The target is the HTH-type transcriptional regulator TtuA from Pseudomonadota.

Target sequence: MDIINDINLRLLQTFLVVASEGSFRMAGEKLSRAHSAISIQIRQLEEQLQVKLFERTTRSVKLTEEGAKLQESLRKAHFEIQHGLREIREAADLKRGQLSLASSSHVASVHLPSILTEFVSQFPEVAVTIRELTSTDLYAALRMQEVDFAIGPHGTDQAFEFIPILVEPLHAVVHPRFLNPSKDTVTWREIAGFPILLPAPQTAMRRIVDKVLNDVGVESPNRYQFIHAETIIAMAEAGLGIAVQPGTRLAKHPTTTARVMTLTDPHIRRAMSLIRLKNRVLSPTARYLADKIVAEVRRVTGYSPEEDFIVS

Starting minibinder sequence: MRVYLDKDGDLVIELDEAYQIYIAETSDGNYKIWFVLDDDDGKFISVIIPRELRKKIKRIKVRRR

Predicted complex (target, then binder):
């Protein structure tokens, strides 16, 4: 007997809402049902599956291991159904679509604003969701199908298609009180003698920076760390220390004197791509924006797959 | 990891898993490529391409094995 034929899809929907809300009461409110009816539906689903989906003894709603596996599967199925319905709707009217994307903070702050502003002016009724995520969370969001596509570090995971769009360099943000050379470059050795504003310690970026600074062999007694790039940049502009950041946005104000300088010896760059699940057709609206992002970022940055370094 | 020159003069680097890829170039022309193998602890390995070899290769290609 086909288990799909034995289970009402409404019961699965109820499960997803309870799991998402973390509360039977809130799920009831969202579904316009008494929470007692929600409890009955969950018990019915558990009986049909012959497993427990929620832990019985806690005040808070908590998924069992089986419940977490079901939630993951159902979220993927829900996204696929929503994707198919959106394709049908958008084939009839491109202007009424919706889309979601995830991005690294640098791309979101430097490259996306002009592209998204133009896109929204052309398609004011399209619902756009943008999530700024770390690389780990960005890949997870794609696997869980929470976003249509992402922009982030190029990797090799076979579940994804990677479309390279730039190779972003590491920069130093330097207040002239520390260094004010006539050239636009600075070495790692030159900055290592000053207070350094460091990325969060549990990141690949921080480990690369630590490795390079250790290889230079200059010991700096003053190192500060911050979680958010905006804070690091603000502190560098105030002259607390020299920031090391990928593709850094610097607020240009008449009184701001800090400079964005290219770090050299070594000159370090990170491969970045537009990323999507392999073998998934983007909806017409998501495809349009994705193609525009690839084209515009490549044009502005001068990325070329023909001349230097190719990731594929 | 496999590293080889193909018939077109490209240096090909094939590996199973990487979460991020960094490229480092020194002022003397040496290349180093870091492959981040574990995002959680930032473990990485590198391939070093000496200046003399870099001059002989057309491009560097990185892809899944």
């Amino acid at each position: 007997m086909d288990i799909i034929n034995d289970i009402n899809l409404r019961l699965l929907q109820t499960f997803l809402v309870v799991a998402s809300e973390g509360s039977f009461r809130m799920a009831g409110e969202k579904l316009s049902r008494a929470h007692s009816a929600i409890s009955i539906q969950i018990r019915q689903l558990e009986e049909q599956l012959q497993v427990k989906l929620f832990e019985r003894t806690t005040r808070s709603v908590k998924l069992t291991e089986e419940g977490a596996k079901l939630q993951e599967s159902l979220r993927k199925a829900h996204f696929e159904i929503q994707h198919g319905l959106r394709e049908i709707r958008e084939a009839a009217d491109l202007k009424r679509g919706q889309l979601s994307l995830a991005s690294s903070s640098h791309v979101a702050s430097v490259h996306l604003p002009s592209i998204l502003t133009e896109f929204v002016s052309q398609f004011p009724e399209v619902a756009v969701t943008i999530r700024e995520l770390t690389s780990t969370d960005l890949y997870a969001a794609l696997r869980m199908q929470e976003v249509d596509f992402a922009i982030g570090p190029h990797g090799t995971d076979q579940a994804f298609e990677f479309i390279p769009i730039l190779v972003e360099p590491l920069h130093a943000v330097v207040h002239p009180r520390f260094l004010n050379p006539s050239k636009d470059t600075v070495t790692w050795r030159e900055i290592a003698g000053f207070p350094i504003l460091l990325p969060a310690p549990q990141t690949a970026m921080r480990r690369i920076v630590d490795k390079v600074l250790n290889d230079v062999g200059v010991e700096s007694p003053n190192r500060y760390q911050f979680i958010h790039a905006e804070t690091i940049i603000a502190m560098a502009e105030a002259g607390l220390g020299i920031a090391v950041q990928p593709g850094t946005r610097l607020a240009k104000h008449p009184t701001t004197t800090a400079r964005v300088m290219t770090l050299t010896d070594p000159h370090i760059r990170r491969a970045m791509s537009l990323i999507r699940l392999k073998n998934r057709v983007l909806s017409p609206t998501a495809r349009y924006l994705a193609d525009k992002i690839v084209a515009e970022v490549r044009r502005v940055t001068g990325y070329s797959p023909e001349e230097d370094f190719i990731v594929s | 990891m496999r590293v080889y020159l193909d018939k077109d003069g490209d240096l090909v680097i094939e590996l199973d898993e990487a979460y991020q890829i960094y490229i480092a170039e020194t002022s003397d022309g040496n290349y180093k490529i870091w492959f981040v193998l574990d995002d959680d602890d930032g473990k990485f390995i590198s391939v070093i391409i000496p200046r003399e070899l870099r001059k002989k290769i057309k491009r560097i290609k990185v892809r899944r094995r």

Every structure and binding effect here is computed, and none is measured in a laboratory.

We begin with binder edits R59A+R64P, which are predicted to be tolerated, so the starting design remains the current lead. A59 still touches target I310. P64 gives up arginine's hydrogen bond to the backbone of target T156 but stays against T156 and Q158. Neither arginine seems essential.

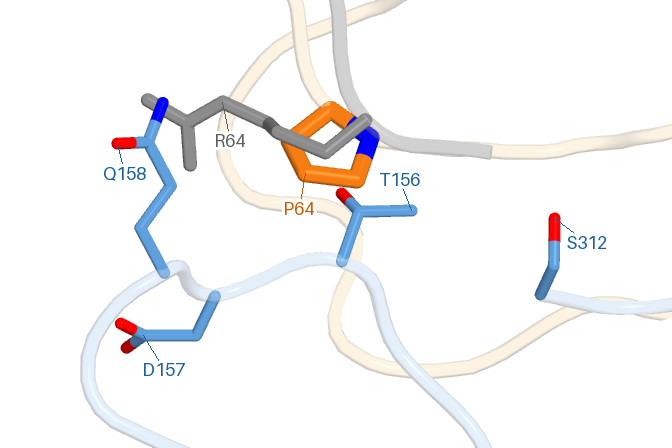
R64P near target T156, D157, Q158 and S312, with the old side chain gray, the new one orange and target residues blue. Throughout, dashed lines are the polar contacts of just the one model drawn; a bond that most other predictions lack is treated as absent in the text.

The next mutant, G42Q+I60L, ranks lower. Binder Q42 adds hydrogen bonds from its loop to target R207. On the binder's last strand, L60 still meets target F309 but loses the backbone hydrogen bonds to D308 and I310, while binder Y22 and W34 leave target I268. These losses may outweigh the gain, though neither edit can be singled out.

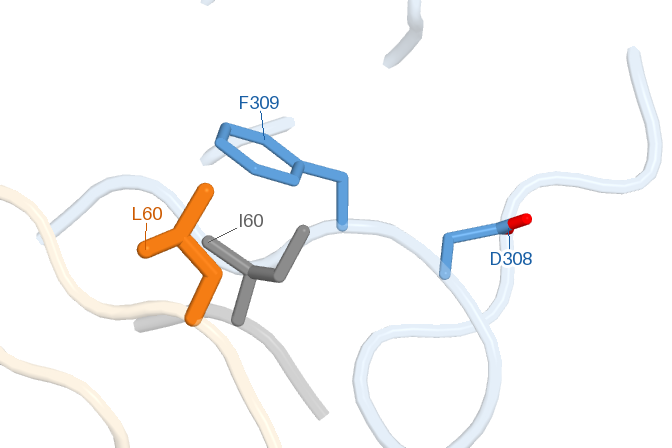
I60L beside target D308 and F309.

For A18E+A24E, the predicted effect is strongly negative. In the current lead, binder A18 bonds through its backbone to target T156, and A24 sits against target P266. The mutant cannot be placed reliably on the target. Perhaps a long, charged glutamate does not fit at one of these sites.

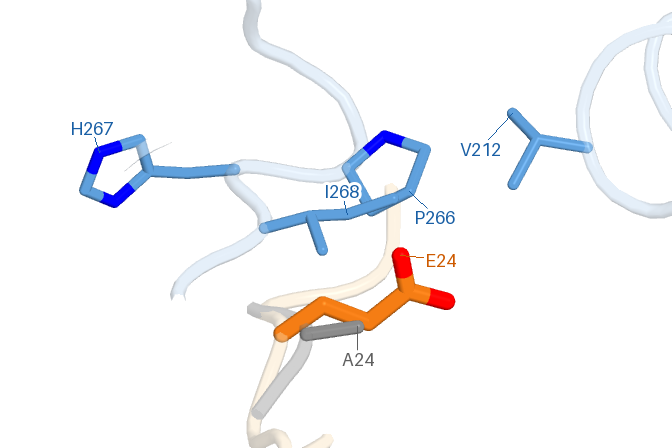
A24E overlaid on the earlier pose, with target V212, P266, H267 and I268.

Y22Q+F44M is far less likely to bind, by the model, and yields no dependable complex. Binder Y22 had rested against target M205, I208, I268 and R270, and binder F44 against the target helix bearing R207, I208 and K211. A polar glutamine plausibly covers this largely greasy surface poorly, although both rings go at once.

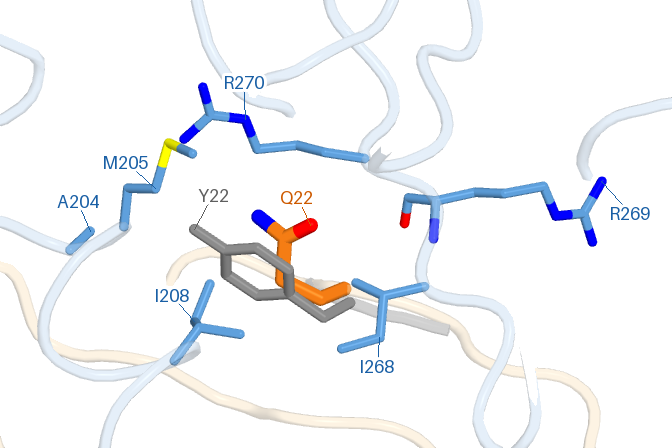
Y22Q among target A204, M205, I208, I268, R269 and R270.

Now take A18E+Q20F+Y22F, which is predicted to be severely damaging. Binder Q20 had hydrogen-bonded to target S135 and R270, which a phenylalanine side chain cannot do. But Y22 also loses its hydroxyl and A18E appears again, so without a trustworthy structure the cause stays open.

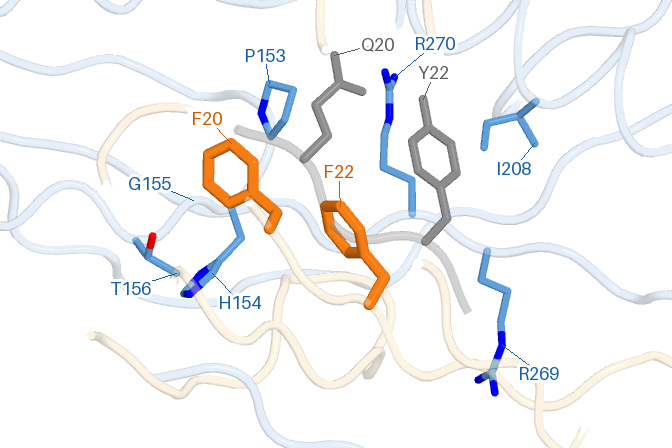
Y22F and Q20F overlaid on the earlier pose, with target P153, H154, G155, T156, I208, R269 and R270.

Q20K+E25L ranks far lower, with no settled binding geometry. Lysine at binder position 20 would bring positive charge toward target R270. Binder E25, whose backbone pairs with target H267, loses its negative charge near the same strand. Both edits may suit this arginine-bearing stretch poorly.

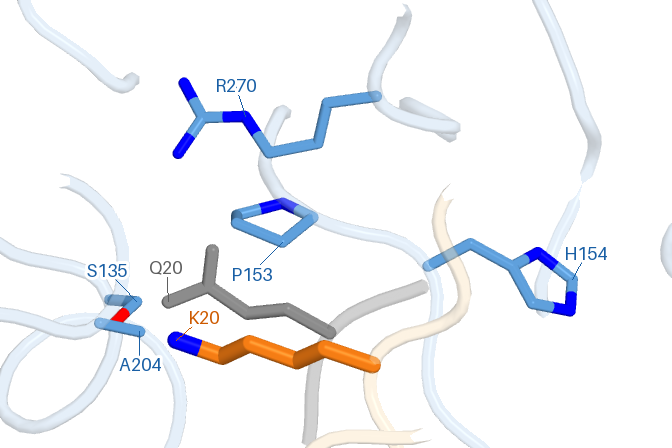
Q20K overlaid on the earlier pose, with target S135, P153, H154, A204 and R270.

Y31R+L37K is predicted to be advantageous and becomes the current lead. Binder Y31 had hydrogen-bonded to target D308, whereas R31 sits near the like charge of target R269. Binder L37 had no steady partner, and K37 only grazes target T203, A204 and R207. Backbone bonding to target T156 also shifts from binder A18 to Y19. These contacts do not explain the gain.

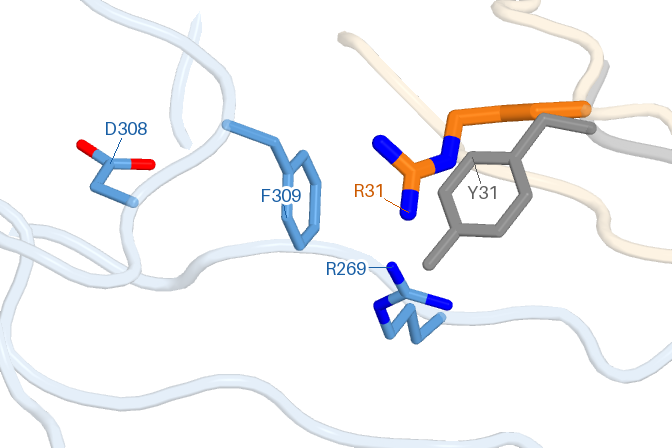
Y31R with target R269, D308 and F309.

On that background, Y22M+F44L+R64E ranks about level and is not kept. Binder M22 loses a hydrogen bond to target R270 and contact with I268, but still covers A204, M205 and I208. Binder L44 holds on to target I208 and K211. E64 gains hydrogen bonds with target Q158 while approaching the negative D157. Nonpolar side chains apparently can stand in for the two rings.

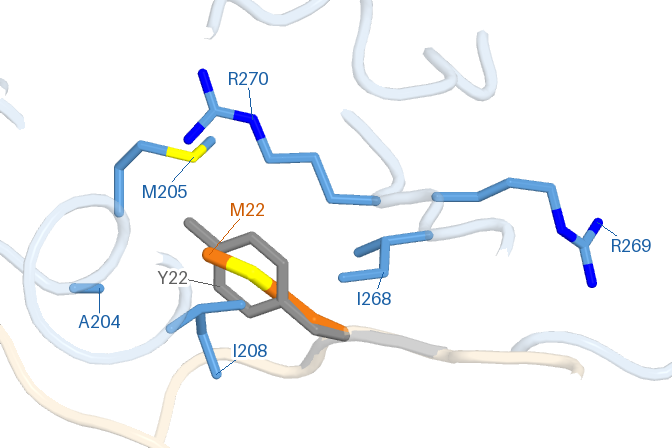
Y22M among target A204, M205, I208, I268, R269 and R270.

With Q20I+F44I, the predicted effect is neutral, and the current lead stands. Binder I20 trades the hydrogen bond to target S135 for contact with Y139, staying against P153. Binder I44 meets the same helix residues as phenylalanine did. Nonpolar contact may make up for the lost bond.

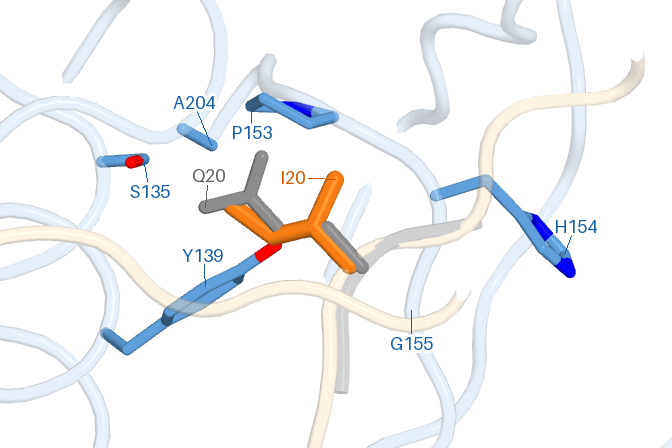
Q20I with target S135, Y139, P153, H154, G155 and A204.

A18K+W34S+G42Q is predicted to be highly damaging. Binder W34 had spread across target I208, K211, V212 and I268, while serine hardly reaches I208. K18 forms a salt bridge with target D157 but nears the positive R143, and binder Q42 leans on target R207. Uncovering the hydrophobic patch is the likeliest cause, though W34S is not tested alone.

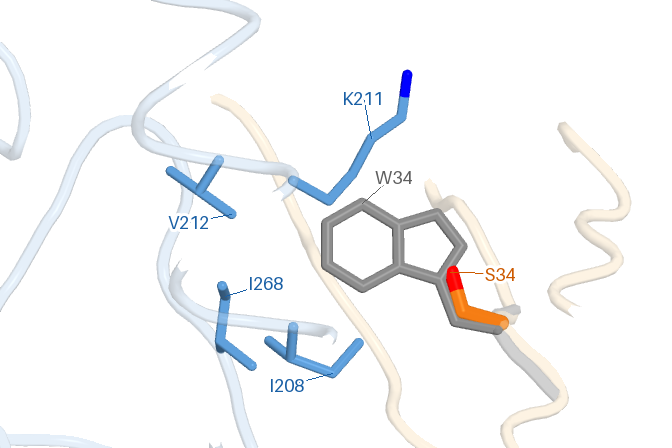
W34S facing target I208, K211, V212 and I268.

I21T+E25K is less likely to bind, by the model. Binder T21 gains a backbone bond to target H154 but gives up isoleucine's contacts with T156 and I310. K25 keeps its backbone pairing with target H267 and loses the salt bridge to R269. Between them, binder I23 slips off target R269 and F309. Reversed charge and thinner packing probably both contribute.

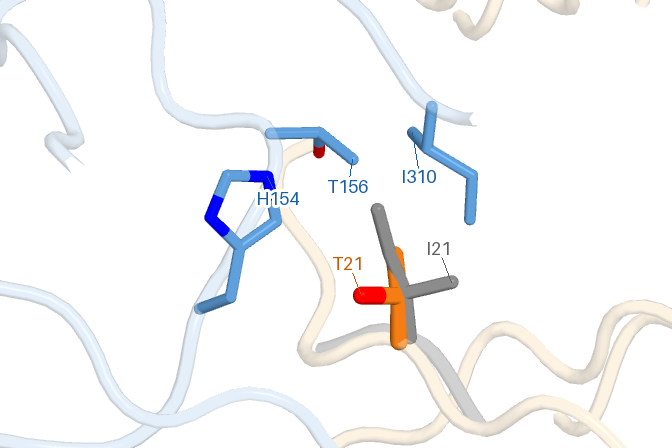
I21T near target H154, T156 and I310.

D41S+I60L+R64P ranks higher and takes over as the current lead. Binder L60 lies against target F309 and pairs with its backbone, where I60 had paired with target V311. S41 remains at the fringe of target R207, and P64 stays against target Q158. Elsewhere, binder D38 gains contacts with target T136, T203 and A204. We saw I60L in a lower-ranking mutant and R64P in a neutral one, so any benefit from them may depend on context.

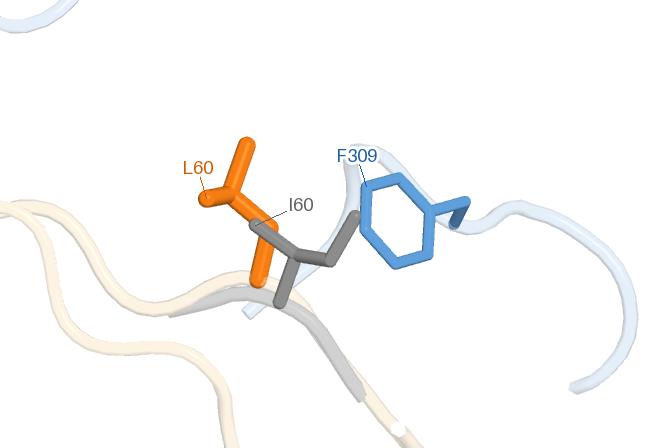
I60L beside target F309.

The predicted effect of E25D+D39L is sharply negative, and the binder's placement becomes uncertain. Aspartate keeps the charge of binder E25 but may be too short for its salt bridge to target R269. Binder D39 had bonded through its backbone to target Q202 and R207, and leucine could reshape that binder loop.

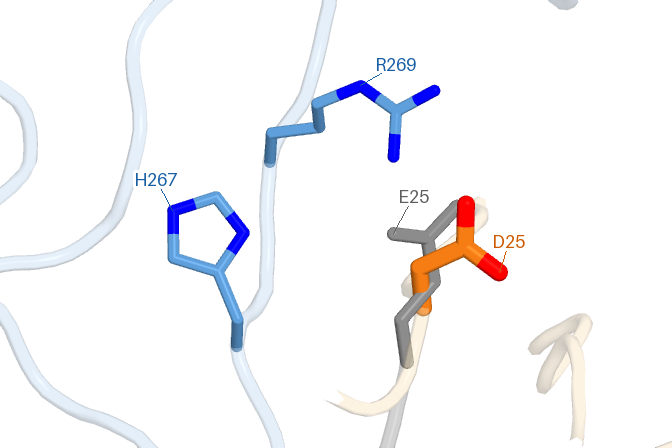
E25D overlaid on the earlier pose, with target H267 and R269.

Y19R+R31Y+F44E is predicted to be tolerated, leaving the current lead unchanged. Binder R19 preserves the backbone bonds to target T156. E44 exchanges nonpolar contact along the target helix for a salt bridge with its K211. The restored Y31 only brushes target R269, which suggests that arginine at binder position 31 is dispensable here.

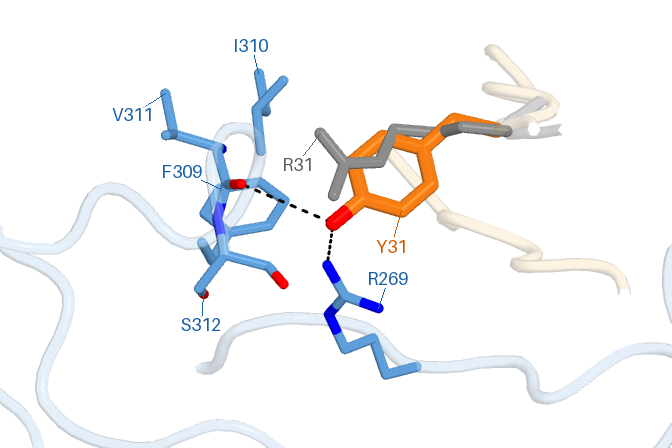
R31Y with target R269, F309, I310, V311 and S312.

T26V+S27R+V36L ranks far lower and gives no credible arrangement with the target. Binder T26 had touched target P266, S27 had hydrogen-bonded to target D265, and V36 had nestled against target A204, R207 and I208. Arginine might seem a good partner for D265, but extra bulk at binder position 27 or 36 could spoil a close fit.

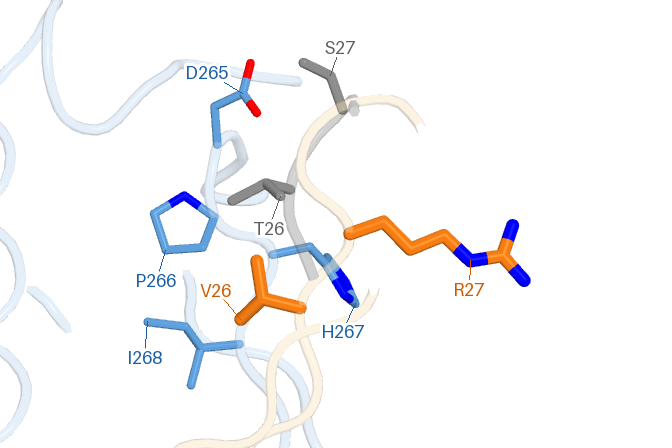
T26V and S27R overlaid on the earlier pose, with target D265, P266, H267 and I268.

The best design overall carries Y31R+L37K+D41S+I60L+R64P. It ranks far higher than the start, and its interface is predicted with confidence.

Final sequence: MRVYLDKDGDLVIELDEAYQIYIAETSDGNRKIWFVKDDDSGKFISVIIPRELRKKIKRLKVRPR

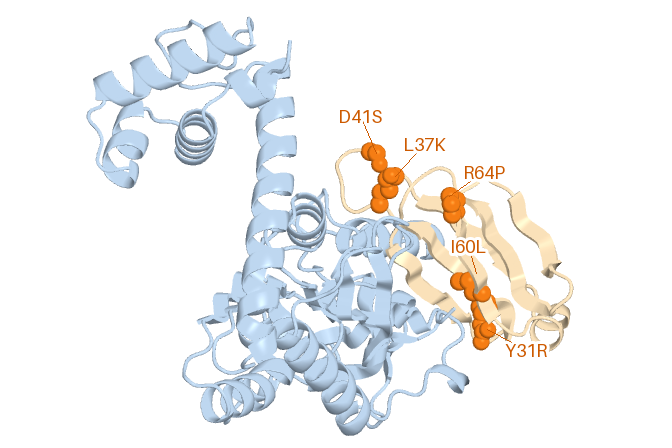
The final complex, with the target pale blue, the binder pale orange and side chains that differ from the start as orange spheres.

So what does TtuA want from a binder? The predictions favor backbone pairing, with binder I23 and E25 running along target R269 and H267, binder position 19 meeting target T156, and position 60 meeting the target's tail around F309. They also favor hydrophobic cover around target I208: a large side chain like the binder's W34, a compact one like V36, and tyrosine or methionine at 22. Binder I21 and I23 add nonpolar contact with target I310.

Around that core, the favored binder has glutamate at 25 for target R269, a small hydrogen-bonding residue at 27 for target D265, and its D38 and D39 loop against target S135, T136 and Q202. Binder positions 19, 31, 44 and 64 accept varied chemistry, and 20 takes glutamine or isoleucine. Because the edits come in groups, the warnings are inferences: avoid charge at 18 or 24, a smaller polar residue at 21, 22 or 34, added bulk at 27 or 36, and the loss of E25 or D39.